Our target was cysteine dioxygenase from Pseudomonadota, an iron enzyme that oxidizes cysteine. The site combined a largely hydrophobic patch of strands and loops with a neighboring stretch of polar and acidic side chains.

The target sequence was: MQASQSLDTFINGMTSLVDMHGDNEKEILQQGRVLLAELIADDSWLADEYRQGSADAYRQYLLYLDPQSRFSVVSFVWGPGQKTPVHDHTVWGMVGVMNGRELCEEFSIDFETGDLLKTGEHLIDPGGIDLVSPTIGDVHRVSNALDDRDSISIHVYGADIGRTSRHIFEENGSVKTFISGYSND

We started from this 68-residue minibinder: MIDYDRMSDEEVERLVREFLGMSRAERRALIQEVFDAAFRAYAEPGADRAQAARAYNLWLRLYRLAQQ

The predicted pose of the binder on its target:
Amino acid sequence: MQASQSLDTFINGMTSLVDMHGDNEKEILQQGRVLLAELIADDSWLADEYRQGSADAYRQYLLYLDPQSRFSVVSFVWGPGQKTPVHDHTVWGMVGVMNGRELCEEFSIDFETGDLLKTGEHLIDPGGIDLVSPTIGDVHRVSNALDDRDSISIHVYGADIGRTSRHIFEENGSVKTFISGYSND
Amino acid sequence: MIDYDRMSDEEVERLVREFLGMSRAERRALIQEVFDAAFRAYAEPGADRAQAARAYNLWLRLYRLAQQ
Repeated sequence: MQASQSLDTFINGMTSLVDMHGDNEKEILQQGRVLLAELIADDSWLADEYRQGSADAYRQYLLYLDPQSRFSVVSFVWGPGQKTPVHDHTVWGMVGVMNGRELCEEFSIDFETGDLLKTGEHLIDPGGIDLVSPTIGDVHRVSNALDDRDSISIHVYGADIGRTSRHIFEENGSVKTFISGYSND
Repeated sequence: MIDYDRMSDEEVERLVREFLGMSRAERRALIQEVFDAAFRAYAEPGADRAQAARAYNLWLRLYRLAQQ
């Protein structure tokens, strides 16, 4: 079907990038964001089961995991009012908004004081892509910018992100480890 | 188990040499372990934040080496 062909084309392109560049995030992200922009330009390829939100919490569906776990592709579905905690990734990532609108709040951690400092924010419209990594900027909170319908983004990470230990940063200065899993586990 | 924030410079350089010979999976595991240690050290009540920063800087160094 045409929908699965679009995802297959993206997967093949990303596989070639990680084959060629290994863990070189600069090369992977520079070229990978172009591939992701093409994938999210049209949403007809995303099967209905990976579009379903929940009143309880945002959903994250694993669409593809590289056999060597060099990257994962995940659909995120955000209902009105839903947001992530403030968190990191510890690997490179791309967030491409396909439907709706997302708010990204940016943070940095002052390791000497323990302060979690908000450094900015921006809105992401359909077709927009954010890049994250320990080098670029790793700590953010993502939320649905719409109050009346779902937003959908496609995320690509340089690991099996649902099985990667990451950190949640709380306002009181505490830091917790977490492993997110996937909604379709 | 390892106090990455208290390693001597010699110990750090030895670890870096070992890291360069590790598989991708082993490198990723070590990077994660050092990162977790940096956050544990920084979160300790009364912790020496400069020492916690040493583990953070080691983590960033390893992360960057893995890019090459």

Every structure and binding effect here was predicted by computer, and none was measured in a laboratory. The binder met the target with its second and third helices. Each mutant was made from the best design so far, which I'll call the working design, and compared with it.

We began on the binder's third helix with Tyr63Asn + Gln67Met. Tyr63 had hydrogen-bonded to the target's Glu25 and lain against Pro134, while Gln67 had bonded to the backbone of Asp23 and Glu25. Think of this pair as a predicted downgrade to binding. No reliable bound arrangement emerged, perhaps because asparagine lacked the ring's reach and methionine could not offer glutamine's hydrogen bonds. We kept the starting design.

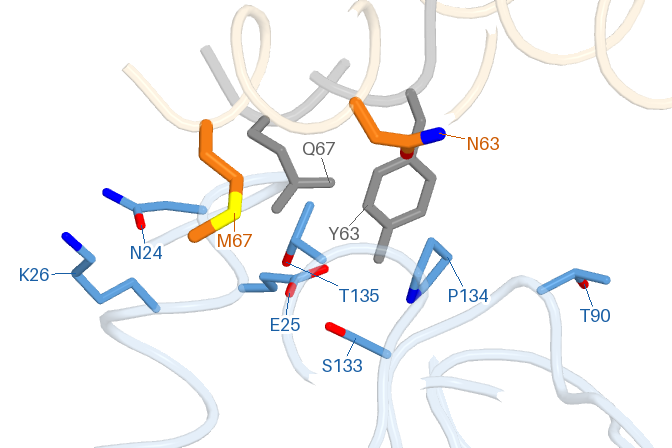
Tyr63Asn + Gln67Met near the target's Glu25 and Pro134, with old side chains gray, new ones orange and target residues blue. Dashes in these pictures mark polar contacts in a single prediction; the text counts only contacts that most of the models share.

Tyr63Val changed only the tyrosine that touched the target's Glu25 and Pro134. With valine in place, predicted binding fell, and we dropped it. Again the binder could not be placed with confidence. Valine kept some hydrophobic character, but presumably was too short to span those residues, and it had no hydroxyl.

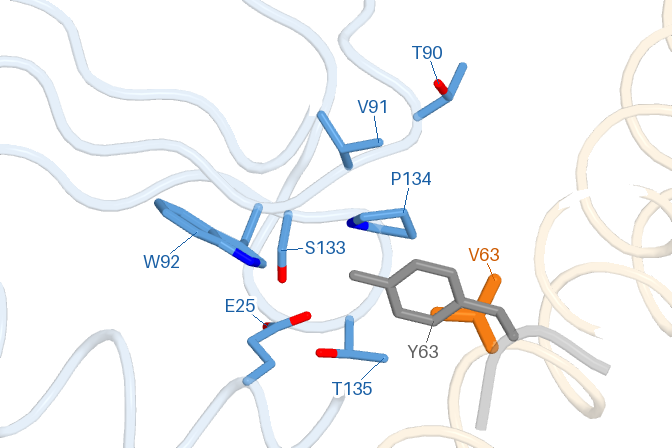
Tyr63Val near the target's Glu25, Trp92 and Pro134.

Next came Tyr42Phe + Trp59Tyr. Tyr42, on the second helix, had rested on the target's Phe111, Gly114 and Val175, and Trp59, on the third, on Pro134. The pair rendered the binder stickier in the model and became the working design. Phe42 still met Phe111 and Gly114, and Tyr59 still met Pro134. A smaller ring at 59 may have fitted more easily, though we could not separate the two swaps.

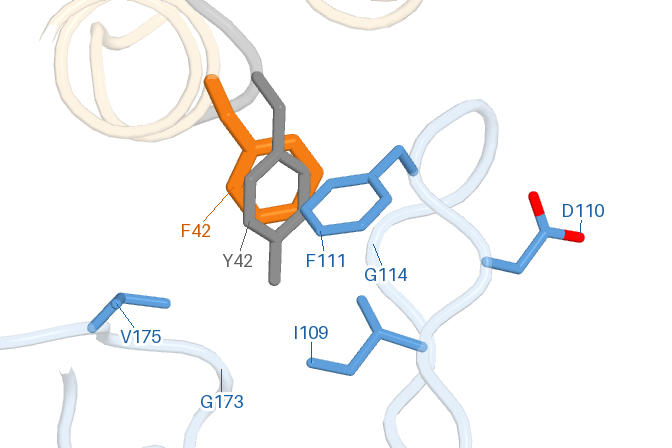
Tyr42Phe beside the target's Ile109, Phe111, Gly114 and Val175.

In Arg24Asp + Tyr56Met, the old arginine had formed a salt bridge with the target's Asp23 and touched Arg70, and the tyrosine had leaned on Phe111. This was a computed step down, so we left it behind. Met56 still reached Phe111, but Asp24 found no lasting partner and the binder shifted. Putting a negative charge near Asp23 may have contributed.

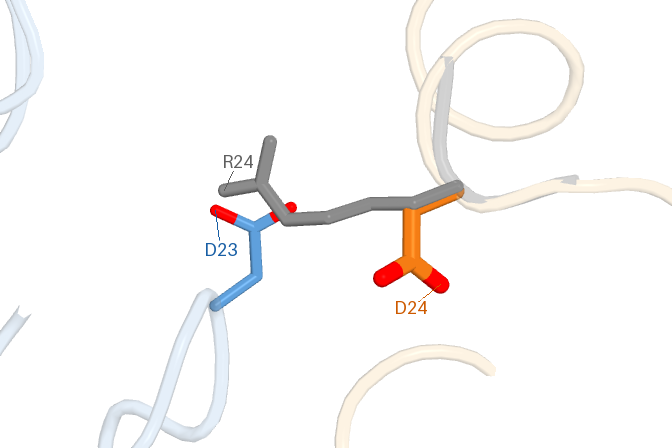
Arg24Asp near the target's Asp23, with the old binder laid onto the new pose.

We then tried Arg28Glu + Tyr63Arg. Arg28 had only grazed the target's Thr90, Val91 and Gly158, whereas Tyr63 had engaged Glu25, Pro134 and Thr135. With both swaps in place, predicted binding fell sharply, and neither was kept. There was no trustworthy pose to inspect. Arginine might seem a natural partner for Glu25, but the missing ring and the charge reversal at 28 were both suspects.

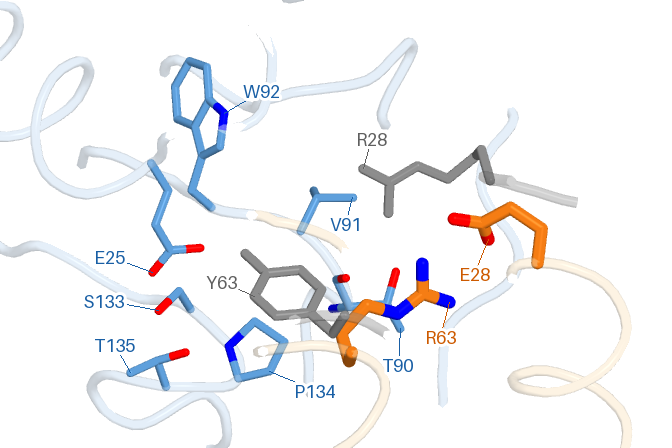
Arg28Glu + Tyr63Arg near the target's Glu25, Thr90 and Pro134.

Arg24Met + Asp36Glu altered two residues on the second helix, the arginine paired with the target's Asp23 and an aspartate bonded to His167. The modelled binder came out about as sticky as before, and the working design stood. Neither new side chain held a steady contact. The binder moved, however, and its Arg49 gained a salt bridge with the target's Asp115, which may have compensated.

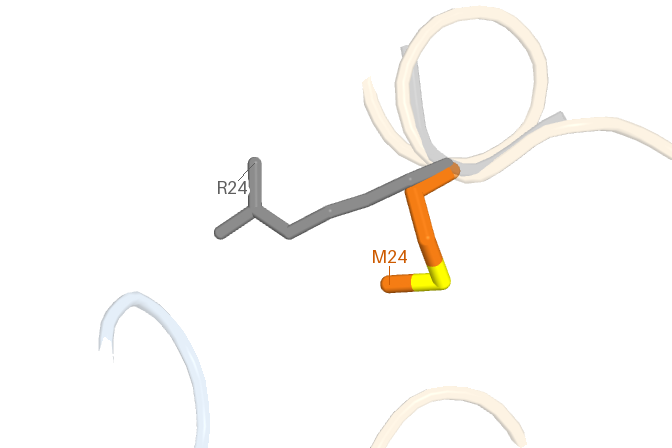
Arg24Met with the old binder laid onto the new pose and no target residue close enough to draw.

Tyr63Glu returned to the ring lying against the target's Glu25, Pro134 and Thr135. Think of this one as a major predicted downgrade, which we discarded. No dependable pose was found. Beyond losing the ring, it likely set one carboxylate against another at Glu25.

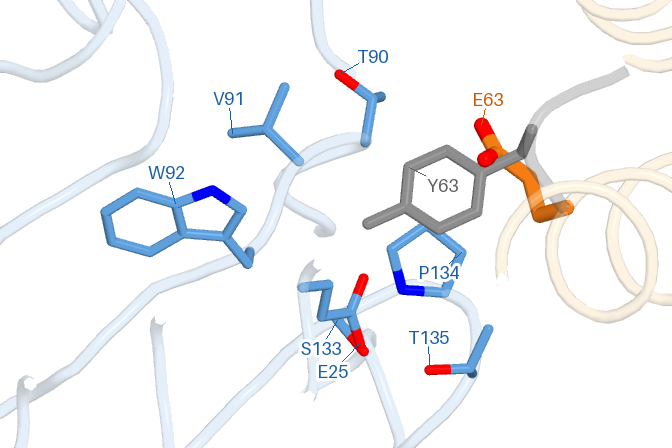
Tyr63Glu near the target's Glu25, Pro134 and Thr135.

Now consider Phe39Lys + Tyr56Phe. The binder's Phe39 had nestled among the target's Phe111, Phe169 and Val175, and Tyr56 had also touched Phe111. With this pair, computed binding dropped, so we set it aside. Phe56 kept its contact, while Lys39 lay along His167 and Val175 and bonded to Thr177. Trading aromatic packing for a charge in a greasy patch was a plausible cost, though not an isolated one.

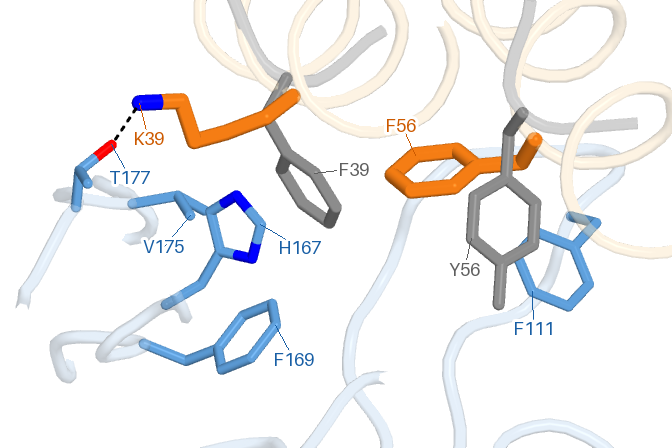
Phe39Lys + Tyr56Phe among the target's Phe111, His167, Val175 and Thr177.

Gln32Arg replaced a second-helix glutamine that hydrogen-bonded to the target's Thr90. It left the binder no more or less sticky in the prediction, and was not adopted. Arg32 made no persistent contact and the pose shifted. The binder's Arg49 again found the target's Asp115, possibly offsetting the loss.

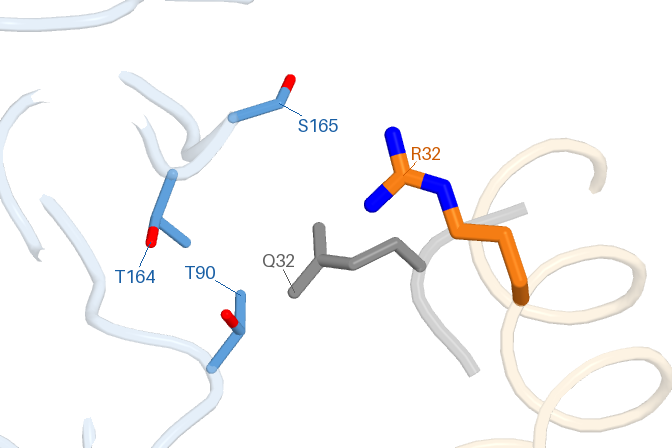
Gln32Arg near the target's Thr90, Thr164 and Ser165.

Gln32Tyr put a ring in place of that same partner of Thr90. Predicted binding treated it as a neutral swap, so glutamine stayed. Tyr32 lay against the target's Ser165 and His167 and bonded to Thr177, apparently exchanging one set of contacts for another of similar worth.

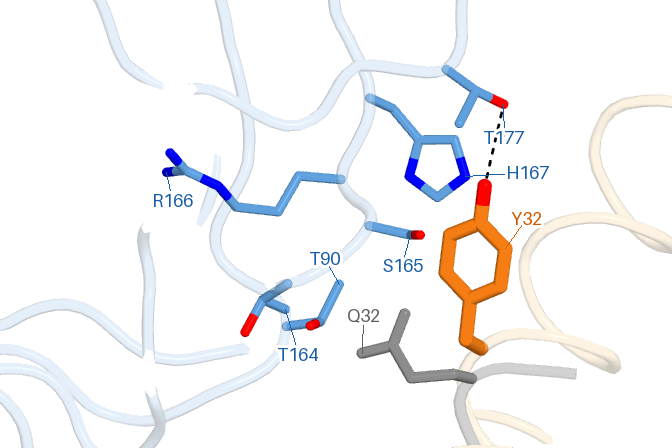
Gln32Tyr near the target's Thr90, Ser165, His167 and Thr177.

Tyr59Phe removed the hydroxyl from the ring resting on the target's Pro134. With phenylalanine there, predicted binding rose, and this became the working design. The proline contact remained, and the binder's Arg28 gained a hydrogen bond to the target's Thr90. Since the hydroxyl had shown no bonding partner, a smaller, less polar side chain may have sat more comfortably.

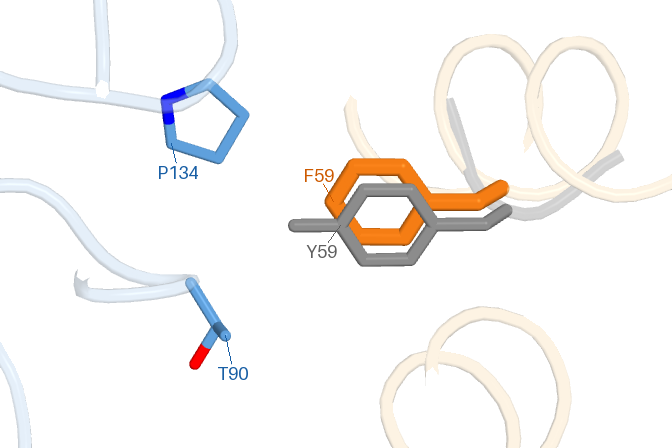
Tyr59Phe beside the target's Pro134 and Thr90.

On that background we retried Gln32Arg, where the glutamine now bonded to both the target's Thr90 and the backbone of Ser165. The swap rendered the modelled binder less sticky, and we dropped it. Arg32 merely brushed Thr164, and the binder's Arg28 lost its bonds to Thr90. There seemed to be more of a polar network to disturb this time.

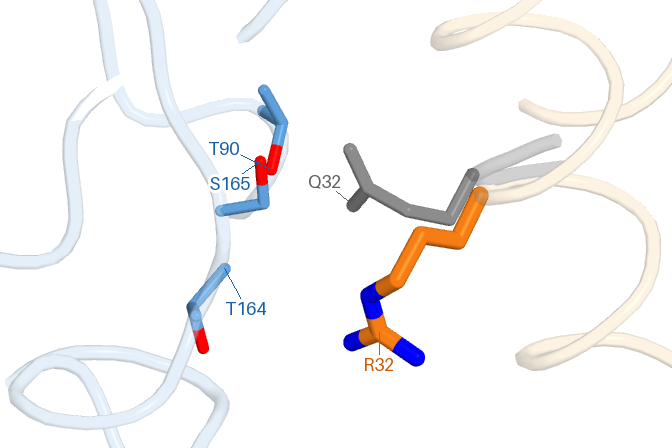
Gln32Arg near the target's Thr90, Thr164 and Ser165, in the Phe59 design.

Gln67Arg took us to the end of the third helix, where glutamine touched the target's Asp23 and bonded to the backbone of Glu25. It was a large predicted setback and was not kept. Yet Arg67 made a salt bridge with Asp23 and a backbone-to-backbone bond with Glu25, so the local contacts did not explain the result. Elsewhere, the binder's Arg28 let go of Thr90 and its Phe42 left Gly114, hinting at a wider disturbance.

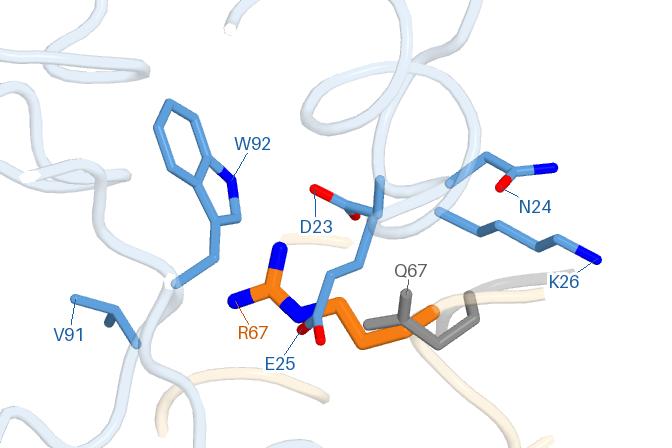
Gln67Arg near the target's Asp23, Asn24 and Glu25.

Tyr56Ala + Leu60Met changed third-helix residues resting on the target's Phe111 and Pro134, respectively. With these in place, computed binding fell steeply, and the working design stood. Both new residues kept their partners, but the binder shifted and its Phe42 lost the target's Ile109 and Val175. Removing the large ring may have undercut the hydrophobic cluster, although methionine could have shared the blame.

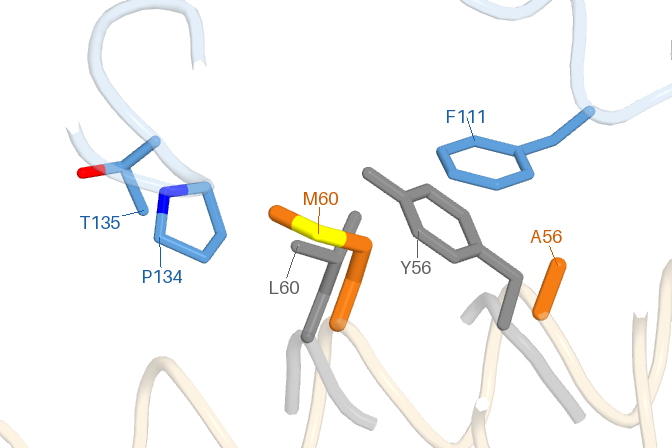
Tyr56Ala + Leu60Met near the target's Phe111, Pro134 and Thr135.

Ala66Ile enlarged a third-helix residue that scarcely reached the target's Asp23. The binder was predicted to be about equally sticky, so we kept alanine. Ile66 did settle against Asp23, and the backbone of the binder's Gln67 bonded to the target's Asn24, but a hydrocarbon probably had little to gain beside a carboxylate.

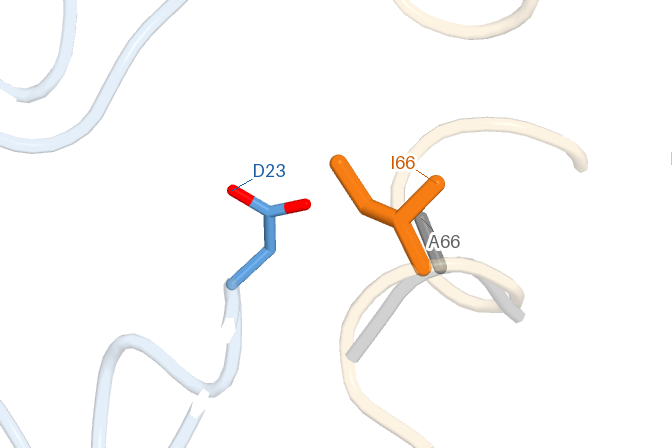
Ala66Ile beside the target's Asp23.

Phe35Tyr + Phe42Tyr added hydroxyls to two second-helix rings. Phe35 had lain on the target's Asp88, Thr90 and His167, and Phe42 on Ile109, Phe111, Gly114 and Val175. Think of the pair as a predicted upgrade, and our new working design. Both rings kept their packing, while Tyr35 bonded to Asp88 and the restored Tyr42 to the backbone of Gly114. Either hydroxyl, or both, may have helped by finding an acceptor.

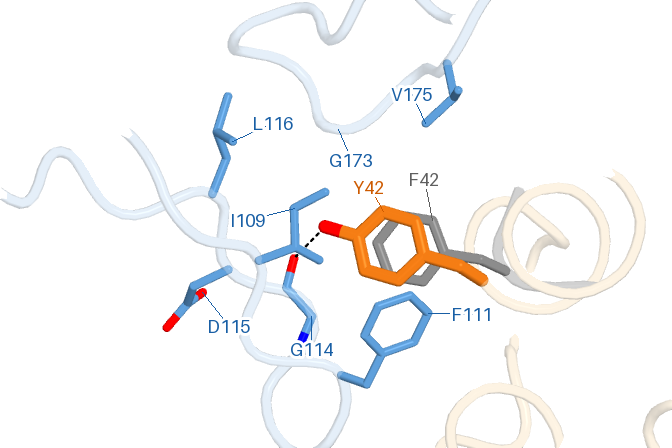
Phe42Tyr among the target's Ile109, Phe111, Gly114 and Val175.

Phe59Val exchanged the ring on the target's Pro134 for a small branched side chain. With valine in place, predicted binding rose, and we carried it forward. Val59 had no steady target contact, and the binder even lost the bonds from its Tyr35 to Asp88 and its Gln32 to Ser165. The contacts did not account for the gain, though it fitted a trend toward less bulk at 59.

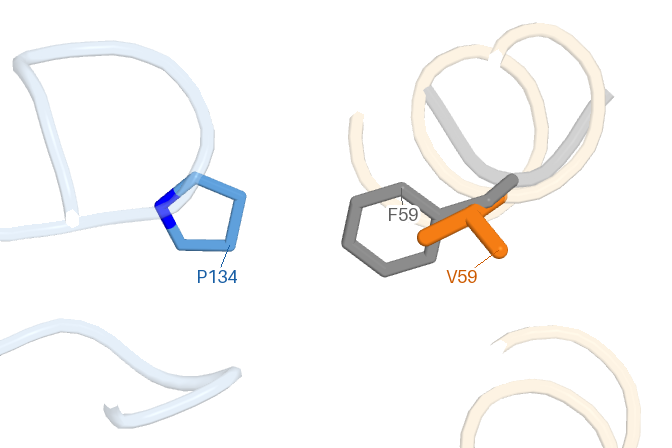
Phe59Val near the target's Pro134.

We revisited Gln32Arg here, with the glutamine still bonded to the target's Thr90. It rendered the binder less sticky in the model, so glutamine remained. Arg32 bonded to both Thr90 and the backbone of Ser165, but the binder's Arg28 took over the salt bridge with Asp23 from Arg24, and its Tyr35 left His167. In each background, arginine at 32 seemed to unsettle contacts elsewhere.

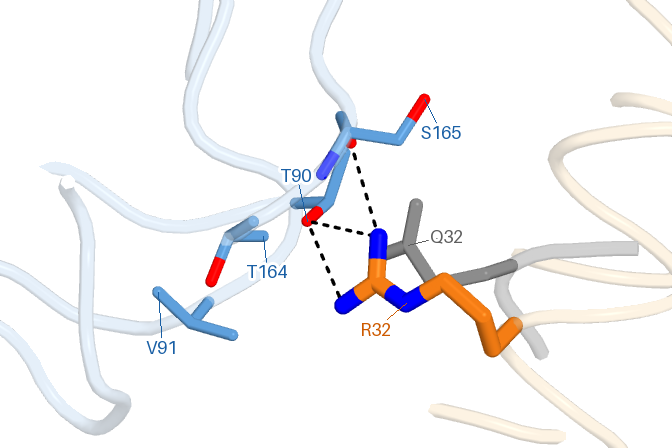
Gln32Arg near the target's Thr90, Val91 and Ser165, in the Val59 design.

The best design overall was therefore the one reached with Phe59Val. It differed from the start only by Phe35Tyr + Trp59Val, yet was predicted to bind far better, with a confidently modelled interface.

Its sequence was: MIDYDRMSDEEVERLVREFLGMSRAERRALIQEVYDAAFRAYAEPGADRAQAARAYNLVLRLYRLAQQ

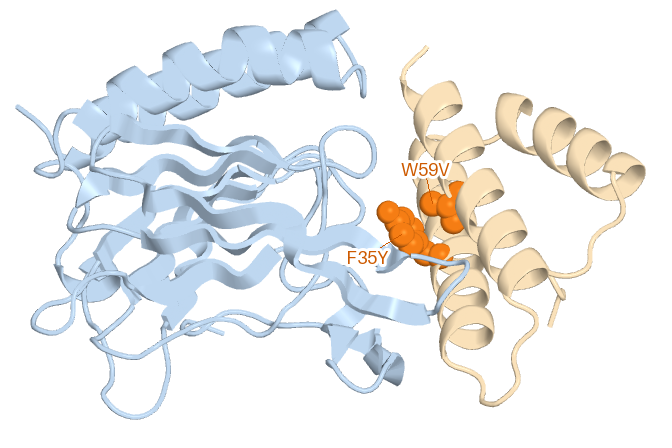
The whole final complex, with the target pale blue, the binder pale orange and side chains that differ from the start as orange spheres.

So what did this target want? The predictions favored aromatic side chains at binder positions 39, 42 and 56, gathered around the target's Phe111 and its hydrophobic neighbors, although that evidence came from paired swaps. They favored tyrosine at 35, over Thr90 and His167, together with tyrosine at 42. At the other end, they favored Tyr63 spanning Glu25 and Pro134, where every replacement left the pose uncertain, and Gln67 bonding to the backbone of Glu25.

Position 59 did best with a small hydrophobic residue, leaving Leu60 and Tyr63 to cover Pro134. Position 32 suited glutamine or tyrosine, while the bonds from Arg24 and Asp36 appeared replaceable. The predictions argued against arginine at 32 or 67, an acid at 63 and, less directly, an acid at 24 or a charge at 39. An added hydrogen bond or salt bridge counted for little in these models when the rest of the interface gave way.